Biochemist: The target is a bacterial DUF2796 domain-containing protein, with this sequence: MKNIIIILASLLVSLQSYAQTRQLEAHEHGAAMVMMAMEGEKLHLEFEVPSESIVGFEHFPESDKDRMVFASAMALLSTPSNLFGIPDEAECIPVGINVSQTLFSGESKHHEGEHDEHGDEHDESRSDKDDDHEKVGDHDEHKDEIHSEFHASYLWNCHHADDLKAVQTRLMKVFPRIEEVRVQWIVGDLQGAMELENQDGFIRGWN

The starting nanobody, numbered sequentially along its chain, is: QVQLVESGGGLVQPGRSLRLSCAASGYTLSNRFMAWYRQAPGKQRELVASITSFGIPFYADSVKGRFTISRDNGKNTVYLQMNSLKPEDTAVYYCNVPVLKYWGQGTQVTVSS

Predicted starting complex, target first:
């Protein structure tokens, strides 16, 4: 098997995509990955999660309903105090928020109406109609393996960093499609990993 | 379409070094967790190292102090510097975006006399 992989790598020049595409997996349903790091006074927290777990879908948000769900998700993700409970004793003040997503990056060549053709050409030009354009595009979408995700990163300055004994995650409460939170944490020279399945889970272990 | 391509593997003697590279196409790595995993024949795949979007690394105990993960966002690439290689480091090494399970084809590292 490993030898086969080497051979496939040497074939990448022309035929290897075949083996690579078979190694793509569907998103892990219901799992979010969180990384937390404490360096000096700075608390860094970031996470990634499949879009389905946040908005309930992974395709480009075309309908008004999809766009409303997306906007609500972005508002929640931009308010980290609702997602993570940081002990008041640590006196952490938020100083950075970055939320990004790939839900819009996989824009499809939908027939979003788009070619309304110009449509109007006048007429023969109006061949517009022929531009039935539109519907056609939809069929070319890569429906089987559309994957997208949200990523959020947050930064706090903590005046009493030594009092940061744990961080609560509320991700599964705010986004109920998240059924598991996998954590890697780094505090100074210590590191650890844990998996949380409770809506009131705590990231801890460095004390 | 997202693809991850690993390179830099090879056959080396114990105690030597290798540097693995992972290049991504289809999106930008600068906002992502990235990880290296390895799988030896007949064993489960295991985490080797991961790196946050801020460049903060996490290492498996078996490699801490010998391996260094790093990223170069200008080249859209993540690296694994592997020093003091041992026979038990022999495996196929994969880079990956942990949550989305995007896998490359891997690169073979063989540490043998």
């Amino acid at each position: 098997m490993k030898n086969i992989i080497i051979i496939l790598a040497s074939l990448l020049v022309s035929l290897q995509s075949y083996a690579q595409t078979r190694q793509l997996e569907a998103h892990e349903h219901g799992a979010a990955m969180v990384m937390m790091a404490m360096e000096g006074e700075k608390l860094h927290l970031e996470f990634e999660v499949p879009s389905e777990s946040i908005v309930g879908f992974e395709h480009f948000p075309e309908s008004d309903k999809d766009r409303m769900v997306f906007a609500s998700a972005m508002a929640l993700l931009s308010t980290p105090s609702n997602l993570f409970g940081i002990p008041d004793e640590a006196e952490c003040i938020p100083v950075g928020i970055n939320v990004s997503q790939t839900l819009f990056s996989g824009e499809s060549k939908h027939h979003e109406g788009e070619h309304d053709e110009h449509g109007d050409e006048h007429d023969e030009s109006r061949s517009d109609k022929d531009d039935d354009h539109e519907k056609v595009g939809d069929h070319d979408e890569h429906k089987d393996e559309i994957h997208s995700e949200f990523h959020a990163s947050y930064l706090w300055n903590c005046h009493h960093a030594d009092d940061l004994k744990a961080v609560q995650t509320r991700l599964m409460k705010v986004f109920p499609r998240i059924e598991e939170v996998r954590v890697q944490w780094i505090v100074g020279d210590l590191q650890g990993a844990m998996e949380l399945e409770n809506q009131d889970g705590f990231i801890r272990g460095w004390n | 379409q997202v693809q991850l391509v690993e390179s830099g593997g090879g056959l080396v003697q114990p105690g030597r070094s290798l540097r693995l590279s992972c290049a991504a196409s289809g999106y930008t790595l600068s906002n992502r967790f990235m990880a290296w995993y390895r799988q030896a024949p007949g064993k489960q795949r295991e985490l080797v190292a991961s790196i946050t979007s801020f460049g903060i690394p996490f290492y498996a105990d078996s490699v801490k102090g010998r391996f260094t993960i790093s990223r170069d966002n200008g080249k859209n690439t993540v690296y694994l510097q592997m020093n003091s290689l041992k026979p038990e480091d022999t495996a196929v090494y994969y880079c990956n975006v942990p949550v989305l399970k995007y896998w490359g084809q891997g690169t073979q590292v063989t540490v043998s006399s």

Structural biologist: Every structure and binding outcome here is a computational prediction, and none comes from an assay.

Biochemist: The first variant has arginine in place of Ile56 in the binder's CDR2 and glutamine in place of Leu100 in CDR3. How does it fare?

Structural biologist: It is expected to be a weaker binder than the starting design, which remains the current lead. The nanobody docks differently. Ile56 lies against the target's Ala37, His44 and Ile186, whereas arginine meets Lys42 and His44, perhaps an awkward place for a positive charge. Position 100 moves from the target's Glu149 to Glu48.

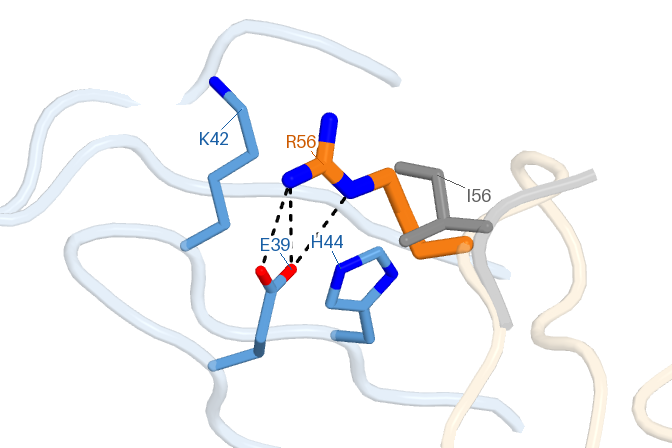
Arginine (orange) in place of Ile56 (gray, overlaid on the new pose), near the target's Glu39, Lys42 and His44 (blue). The close-ups each come from a single predicted structure, whose polar contacts are dashed; the text goes by what most predictions agree on, which may be fewer bonds.

Biochemist: What about threonine in place of Ser53 and leucine in place of Phe58, both in CDR2?

Structural biologist: That is expected to be a much weaker binder. Ser53 hydrogen-bonds to the target's Glu46, and Phe58 covers its Gln184, Ile186 and Gln191 through Ala193. The variant has no reliable docking position, so I can't say what replaces those contacts.

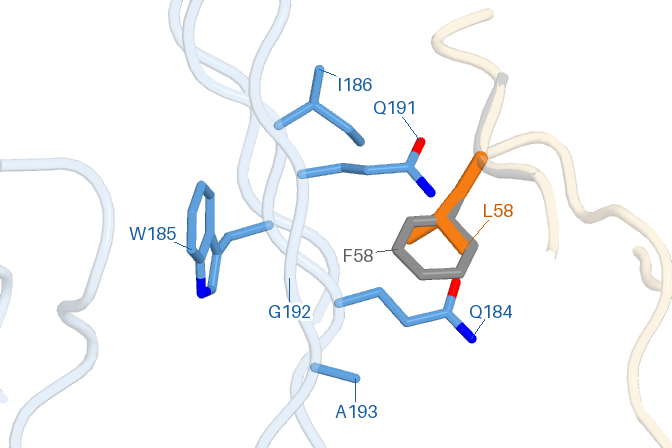
Leucine in place of Phe58, overlaid on the earlier pose, by the target's Gln184, Ile186 and Gln191.

Biochemist: And leucine in place of Phe54 in CDR2, with glutamine in place of Leu100?

Structural biologist: This variant is expected to be a much stronger binder, and it becomes the current lead. Phe54 rests on the target's His44; leucine also reaches Glu46. Where Leu100 only leans on the target's Glu149, glutamine hydrogen-bonds to His147, Glu149 and the Ser148 backbone, so an amide seems to suit this polar patch. As the pose shifts, the binder's Phe33 and Thr52 gain hydrogen bonds and Asn31 loses one. This comparison can't divide the credit between the mutations.

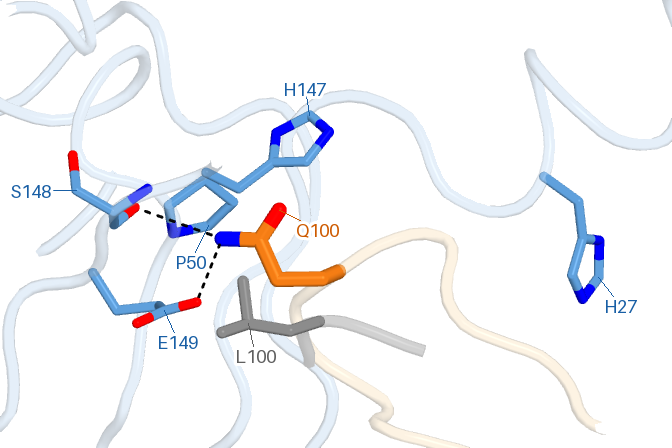
Glutamine in place of Leu100, beside the target's His147, Ser148 and Glu149.

Biochemist: What happens if that lead gets arginine in place of Ile56?

Structural biologist: It is expected to be a stronger binder, so the current lead now carries Leu54, Arg56 and Gln100. Isoleucine here touches the target's Met35 and His44. Arginine lies along Met35 and Ala37 and forms a salt bridge with Glu39, which probably outweighs the loss of Arg32's bridge to the target's Glu48. This design differs from the first variant only at position 54, so leucine there appears to let the other two mutations pay off.

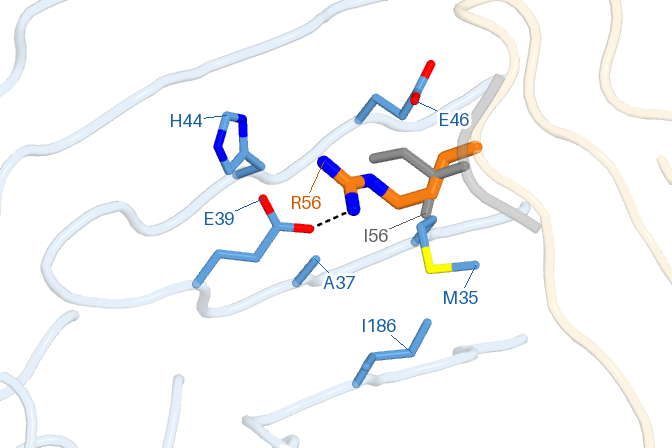
Arginine in place of Ile56, with the target's Met35, Ala37 and Glu39.

Biochemist: How about methionine in place of Phe58?

Structural biologist: Expect a much weaker binder. In a different pose, methionine touches the target's Met35, Ala37 and Ile186 but gives up the ring's contacts with Gln184 and Gln191 through Ala193. I infer that this stretch of strands favors a broad, flat side chain over a flexible one.

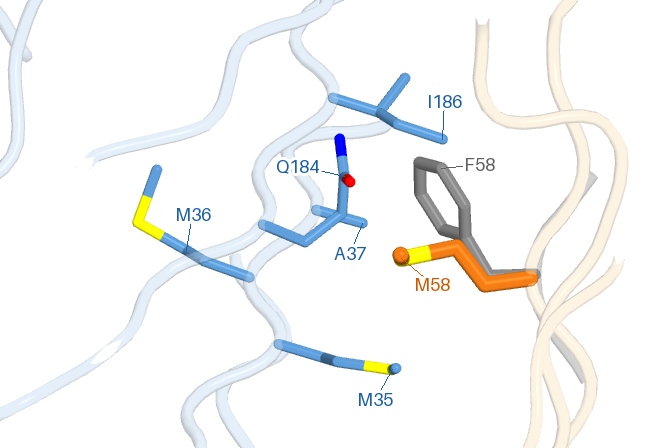
Methionine in place of Phe58, with the old binder overlaid on the new pose, near the target's Met35, Ala37 and Ile186.

Biochemist: Suppose we take aspartate in place of Ser53 and, in CDR3, glutamine in place of Tyr102?

Structural biologist: The pair is expected to give a much weaker binder, docked differently. Aspartate keeps the hydrogen bond that serine now makes to the target's His151, though it brings negative charge to an acidic face. Tyr102 stacks up against the target's His147 and hydrogen-bonds to it, while glutamine only grazes Arg22 through Leu24. Either mutation could be responsible.

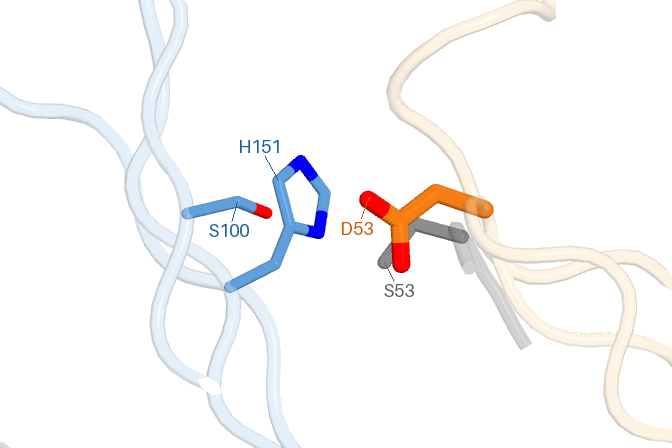
Aspartate in place of Ser53, with the old binder overlaid on the new pose, near the target's Ser100 and His151.

Biochemist: What of tyrosine in place of Asn31 in CDR1, with serine in place of Leu54?

Structural biologist: A much weaker binder is expected. Asn31 hardly reaches the target's Glu48, and tyrosine gains a backbone hydrogen bond to His151. Serine hydrogen-bonds to the target's Glu46 but lacks leucine's packing there. The pose shifts, and the binder's Tyr27, Phe33 and Ser50 lose hydrogen bonds, so the cost may be spread widely.

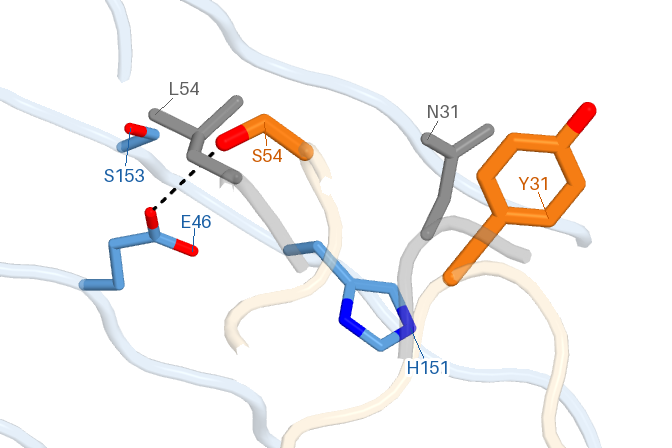
Serine in place of Leu54 and tyrosine in place of Asn31, near the target's Glu46, His151 and Ser153.

Biochemist: And lysine in place of Arg32 in CDR1, with aspartate in place of Tyr102?

Structural biologist: This one is expected to be a much weaker binder. Lysine keeps arginine's salt bridge to the target's Glu149 but not its packing, and aspartate loses tyrosine's hold on His147. The shifted pose also takes Leu54 off the target's Glu46. Both Tyr102 replacements give up His147, which hints that the ring matters, though neither comes alone.

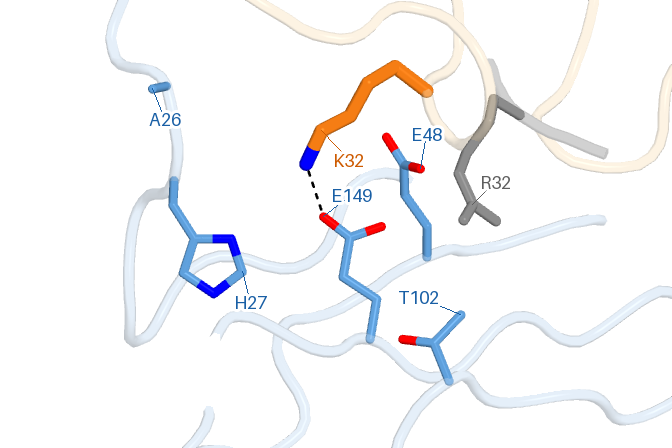
Lysine in place of Arg32, near the target's Glu48 and Glu149.

Biochemist: How does histidine in place of Arg32 do, alongside asparagine in place of Phe58?

Structural biologist: That variant is expected to be a much weaker binder, and no trustworthy pose emerges. Mostly neutral histidine would probably lose the salt bridge to the target's Glu149, and small, polar asparagine seems a poor cover for Met35 and Ile186.

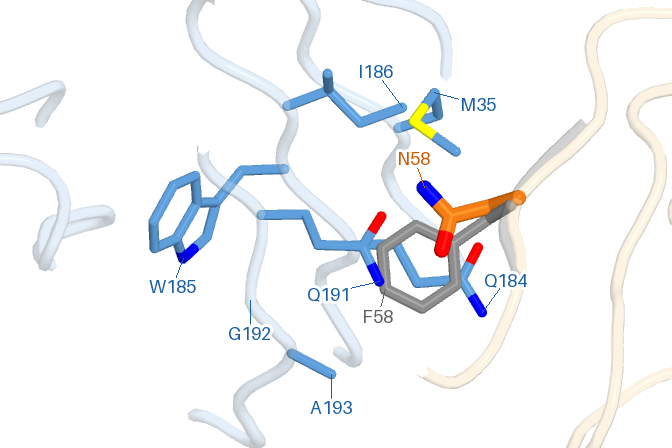
Asparagine in place of Phe58, overlaid on the earlier pose, by the target's Met35, Gln184, Ile186 and Gln191.

Biochemist: What about tyrosine in place of Leu54?

Structural biologist: On its own, that is expected to make a much weaker binder. Leucine nestles against the target's Glu46 and bonds to it through the backbone. Tyrosine rests on His44 instead, as the original phenylalanine does, and the pose shifts. An aromatic ring may be too bulky for CDR2 to settle on Glu46.

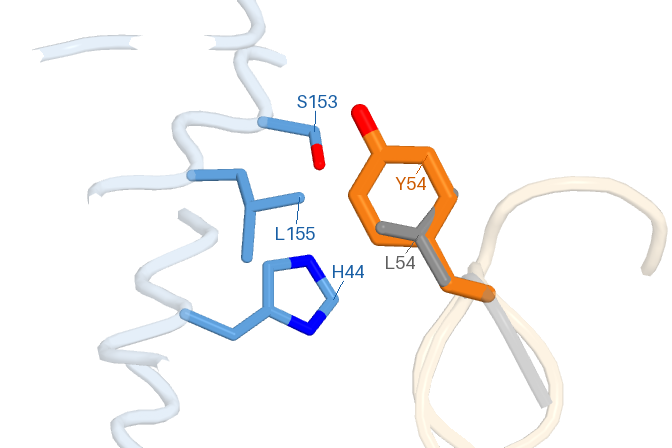
Tyrosine in place of Leu54, with the old binder overlaid on the new pose, near the target's His44, Ser153 and Leu155.

Biochemist: And proline in place of Tyr27, in CDR1?

Structural biologist: It is expected to be about as strong a binder, and the current lead stays. Tyrosine hydrogen-bonds to the target's Glu149, while proline makes no lasting contact. In the shifted pose, Phe33 and Thr52 also lose hydrogen bonds, but Arg32 regains its salt bridge to the target's Glu48, which may compensate.

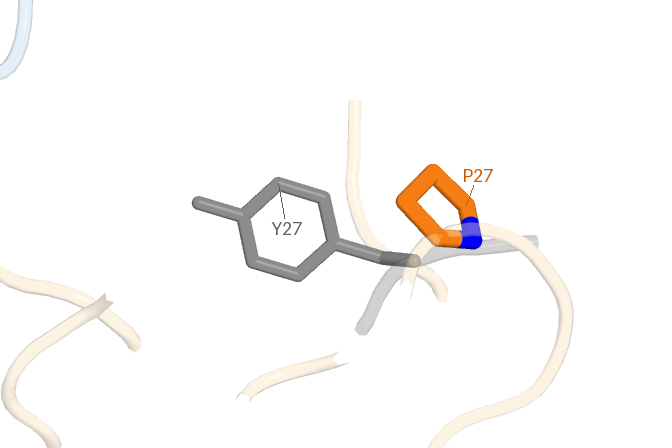
Proline in place of Tyr27, with the old binder overlaid on the new pose and no target residue close enough to draw.

Biochemist: What does tyrosine in place of Val99 do in CDR3?

Structural biologist: It is expected to be neither a stronger nor a weaker binder, so valine stays. Tyrosine keeps valine's contacts with the target's Met33 and Glu48 through Pro50, and adds a hydrogen bond to the target's Ala31 backbone. The pose shifts, trading hydrogen bonds from the binder's Tyr27, Phe33 and Thr52 for contacts by Asn31 and Arg32. There seems to be room for a ring, without net benefit.

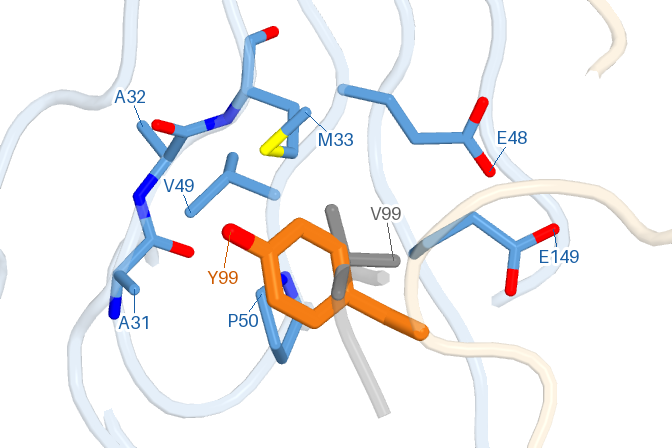
Tyrosine in place of Val99, among the target's Ala31, Met33, Glu48, Val49 and Pro50.

Biochemist: How about isoleucine in place of Phe58, with glutamine in place of Lys101 in CDR3?

Structural biologist: Together they are expected to yield a much weaker binder, with no dependable pose. Glutamine removes a positive charge next to the target's Glu28, and branched isoleucine probably can't match the ring's spread from Met35 to Ala193. That fits the methionine result, although Lys101 may contribute too.

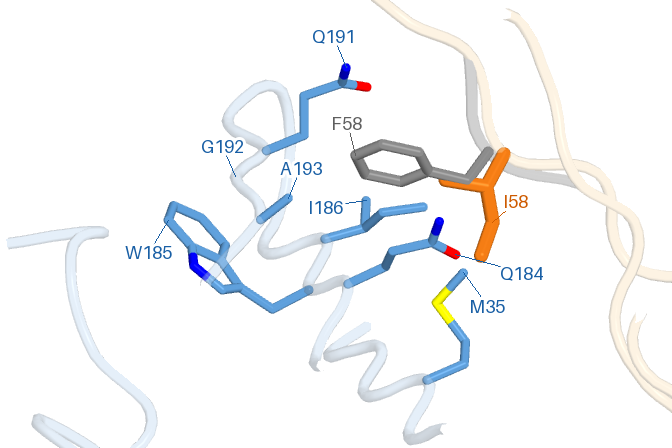
Isoleucine in place of Phe58, overlaid on the earlier pose, by the target's Met35, Gln184, Ile186 and Gln191.

Biochemist: And asparagine in place of Tyr59, in CDR2?

Structural biologist: The expectation is a much weaker binder. Tyr59's backbone hydrogen-bonds to the target's Gln191, whereas asparagine has no stable contact. The pose shifts, breaking the hydrogen bonds from the binder's Lys64 to Gln191 and from Gln100 to His147. Asparagine has the same backbone, so the contacts don't fully explain this; the ring may hold the segment in position.

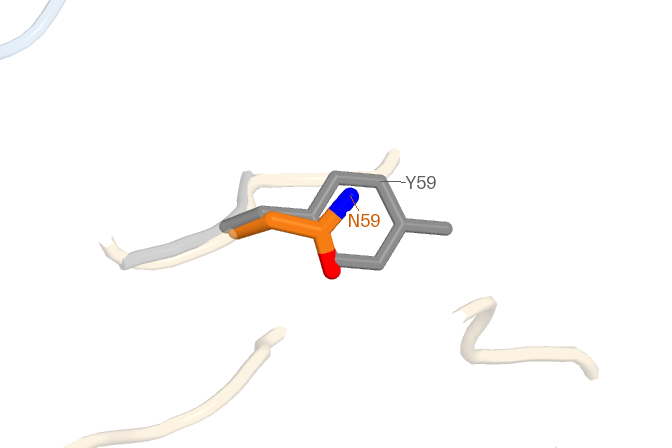
Asparagine in place of Tyr59, with the old binder overlaid on the new pose and no target residue close enough to draw.

Biochemist: What about serine in place of Thr52 and glutamate in place of Leu54, both in CDR2?

Structural biologist: That combination is expected to be a much weaker binder. Threonine lies against the target's Met35 and hydrogen-bonds to Glu46, which serine merely brushes in a different pose. Glutamate touches the target's Asn98 and puts a negative charge near Glu46, so repulsion plausibly adds to the lost packing.

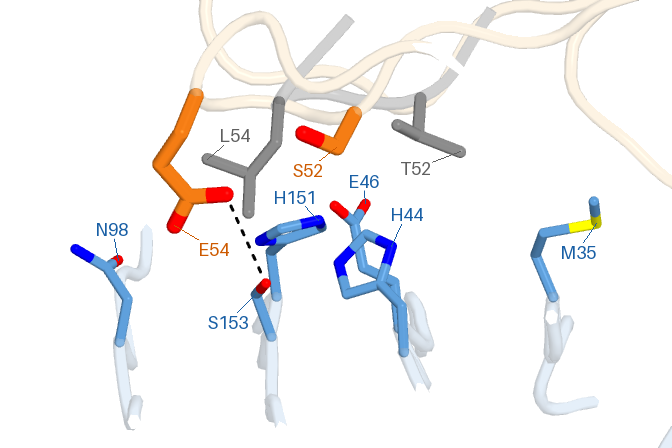
Glutamate in place of Leu54 and serine in place of Thr52, near the target's Met35, Glu46 and Asn98.

Biochemist: And histidine in place of Asn31, with glycine in place of Gln100?

Structural biologist: It is expected to be a weaker binder. Histidine, like asparagine, only skims the target. Glycine has no side chain to make glutamine's hydrogen bonds to the target's His147 and Glu149, the likelier cause, even though Arg32 recovers its bridge to Glu48.

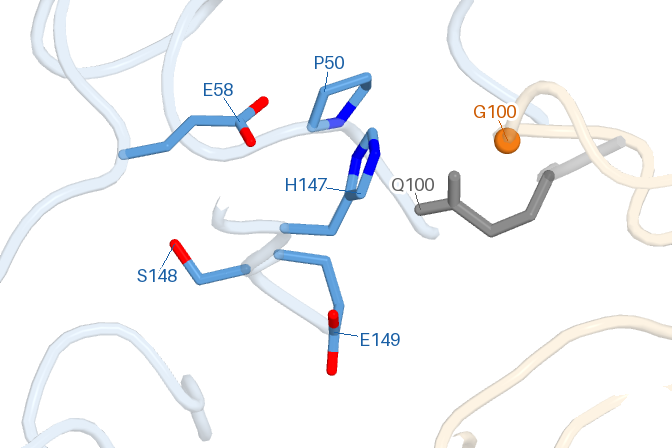
Glycine in place of Gln100, near the target's His147, Ser148 and Glu149.

Biochemist: Which design comes out best overall?

Structural biologist: The current lead, with leucine in place of Phe54, arginine in place of Ile56 and glutamine in place of Leu100. It is expected to be a much stronger binder than the starting design, and its interface is confidently modelled.

Its sequence is: QVQLVESGGGLVQPGRSLRLSCAASGYTLSNRFMAWYRQAPGKQRELVASITSLGRPFYADSVKGRFTISRDNGKNTVYLQMNSLKPEDTAVYYCNVPVQKYWGQGTQVTVSS

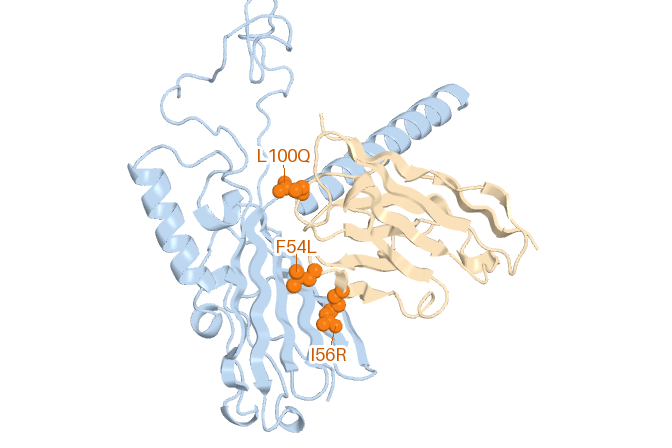
The whole final complex, with the target pale blue, the binder pale orange and the side chains that differ from the start as orange spheres.

Biochemist: So what does this target want from a binder?

Structural biologist: The predictions favor nonpolar cover for its strands, surrounded by hydrogen-bonding or positive side chains. In the binder, that means Phe33 over the target's Met33 and Met35, and especially a flat ring at 58 over Ile186 and its neighbors, with Tyr59 alongside. They favor Thr52 and a medium-sized aliphatic residue at 54 against the target's Glu46, arginine at 56 reaching Glu39, and glutamine at 100 bonding to His147 and Glu149. The binder's Arg32 and Tyr102 look worth keeping, though neither is changed alone, while 27 and 99 each tolerate a very different residue.

The predictions discourage removing the rings at 58 and 59 or putting one at 54. Less certainly, they also argue against adding acidic side chains to face this glutamate-rich surface.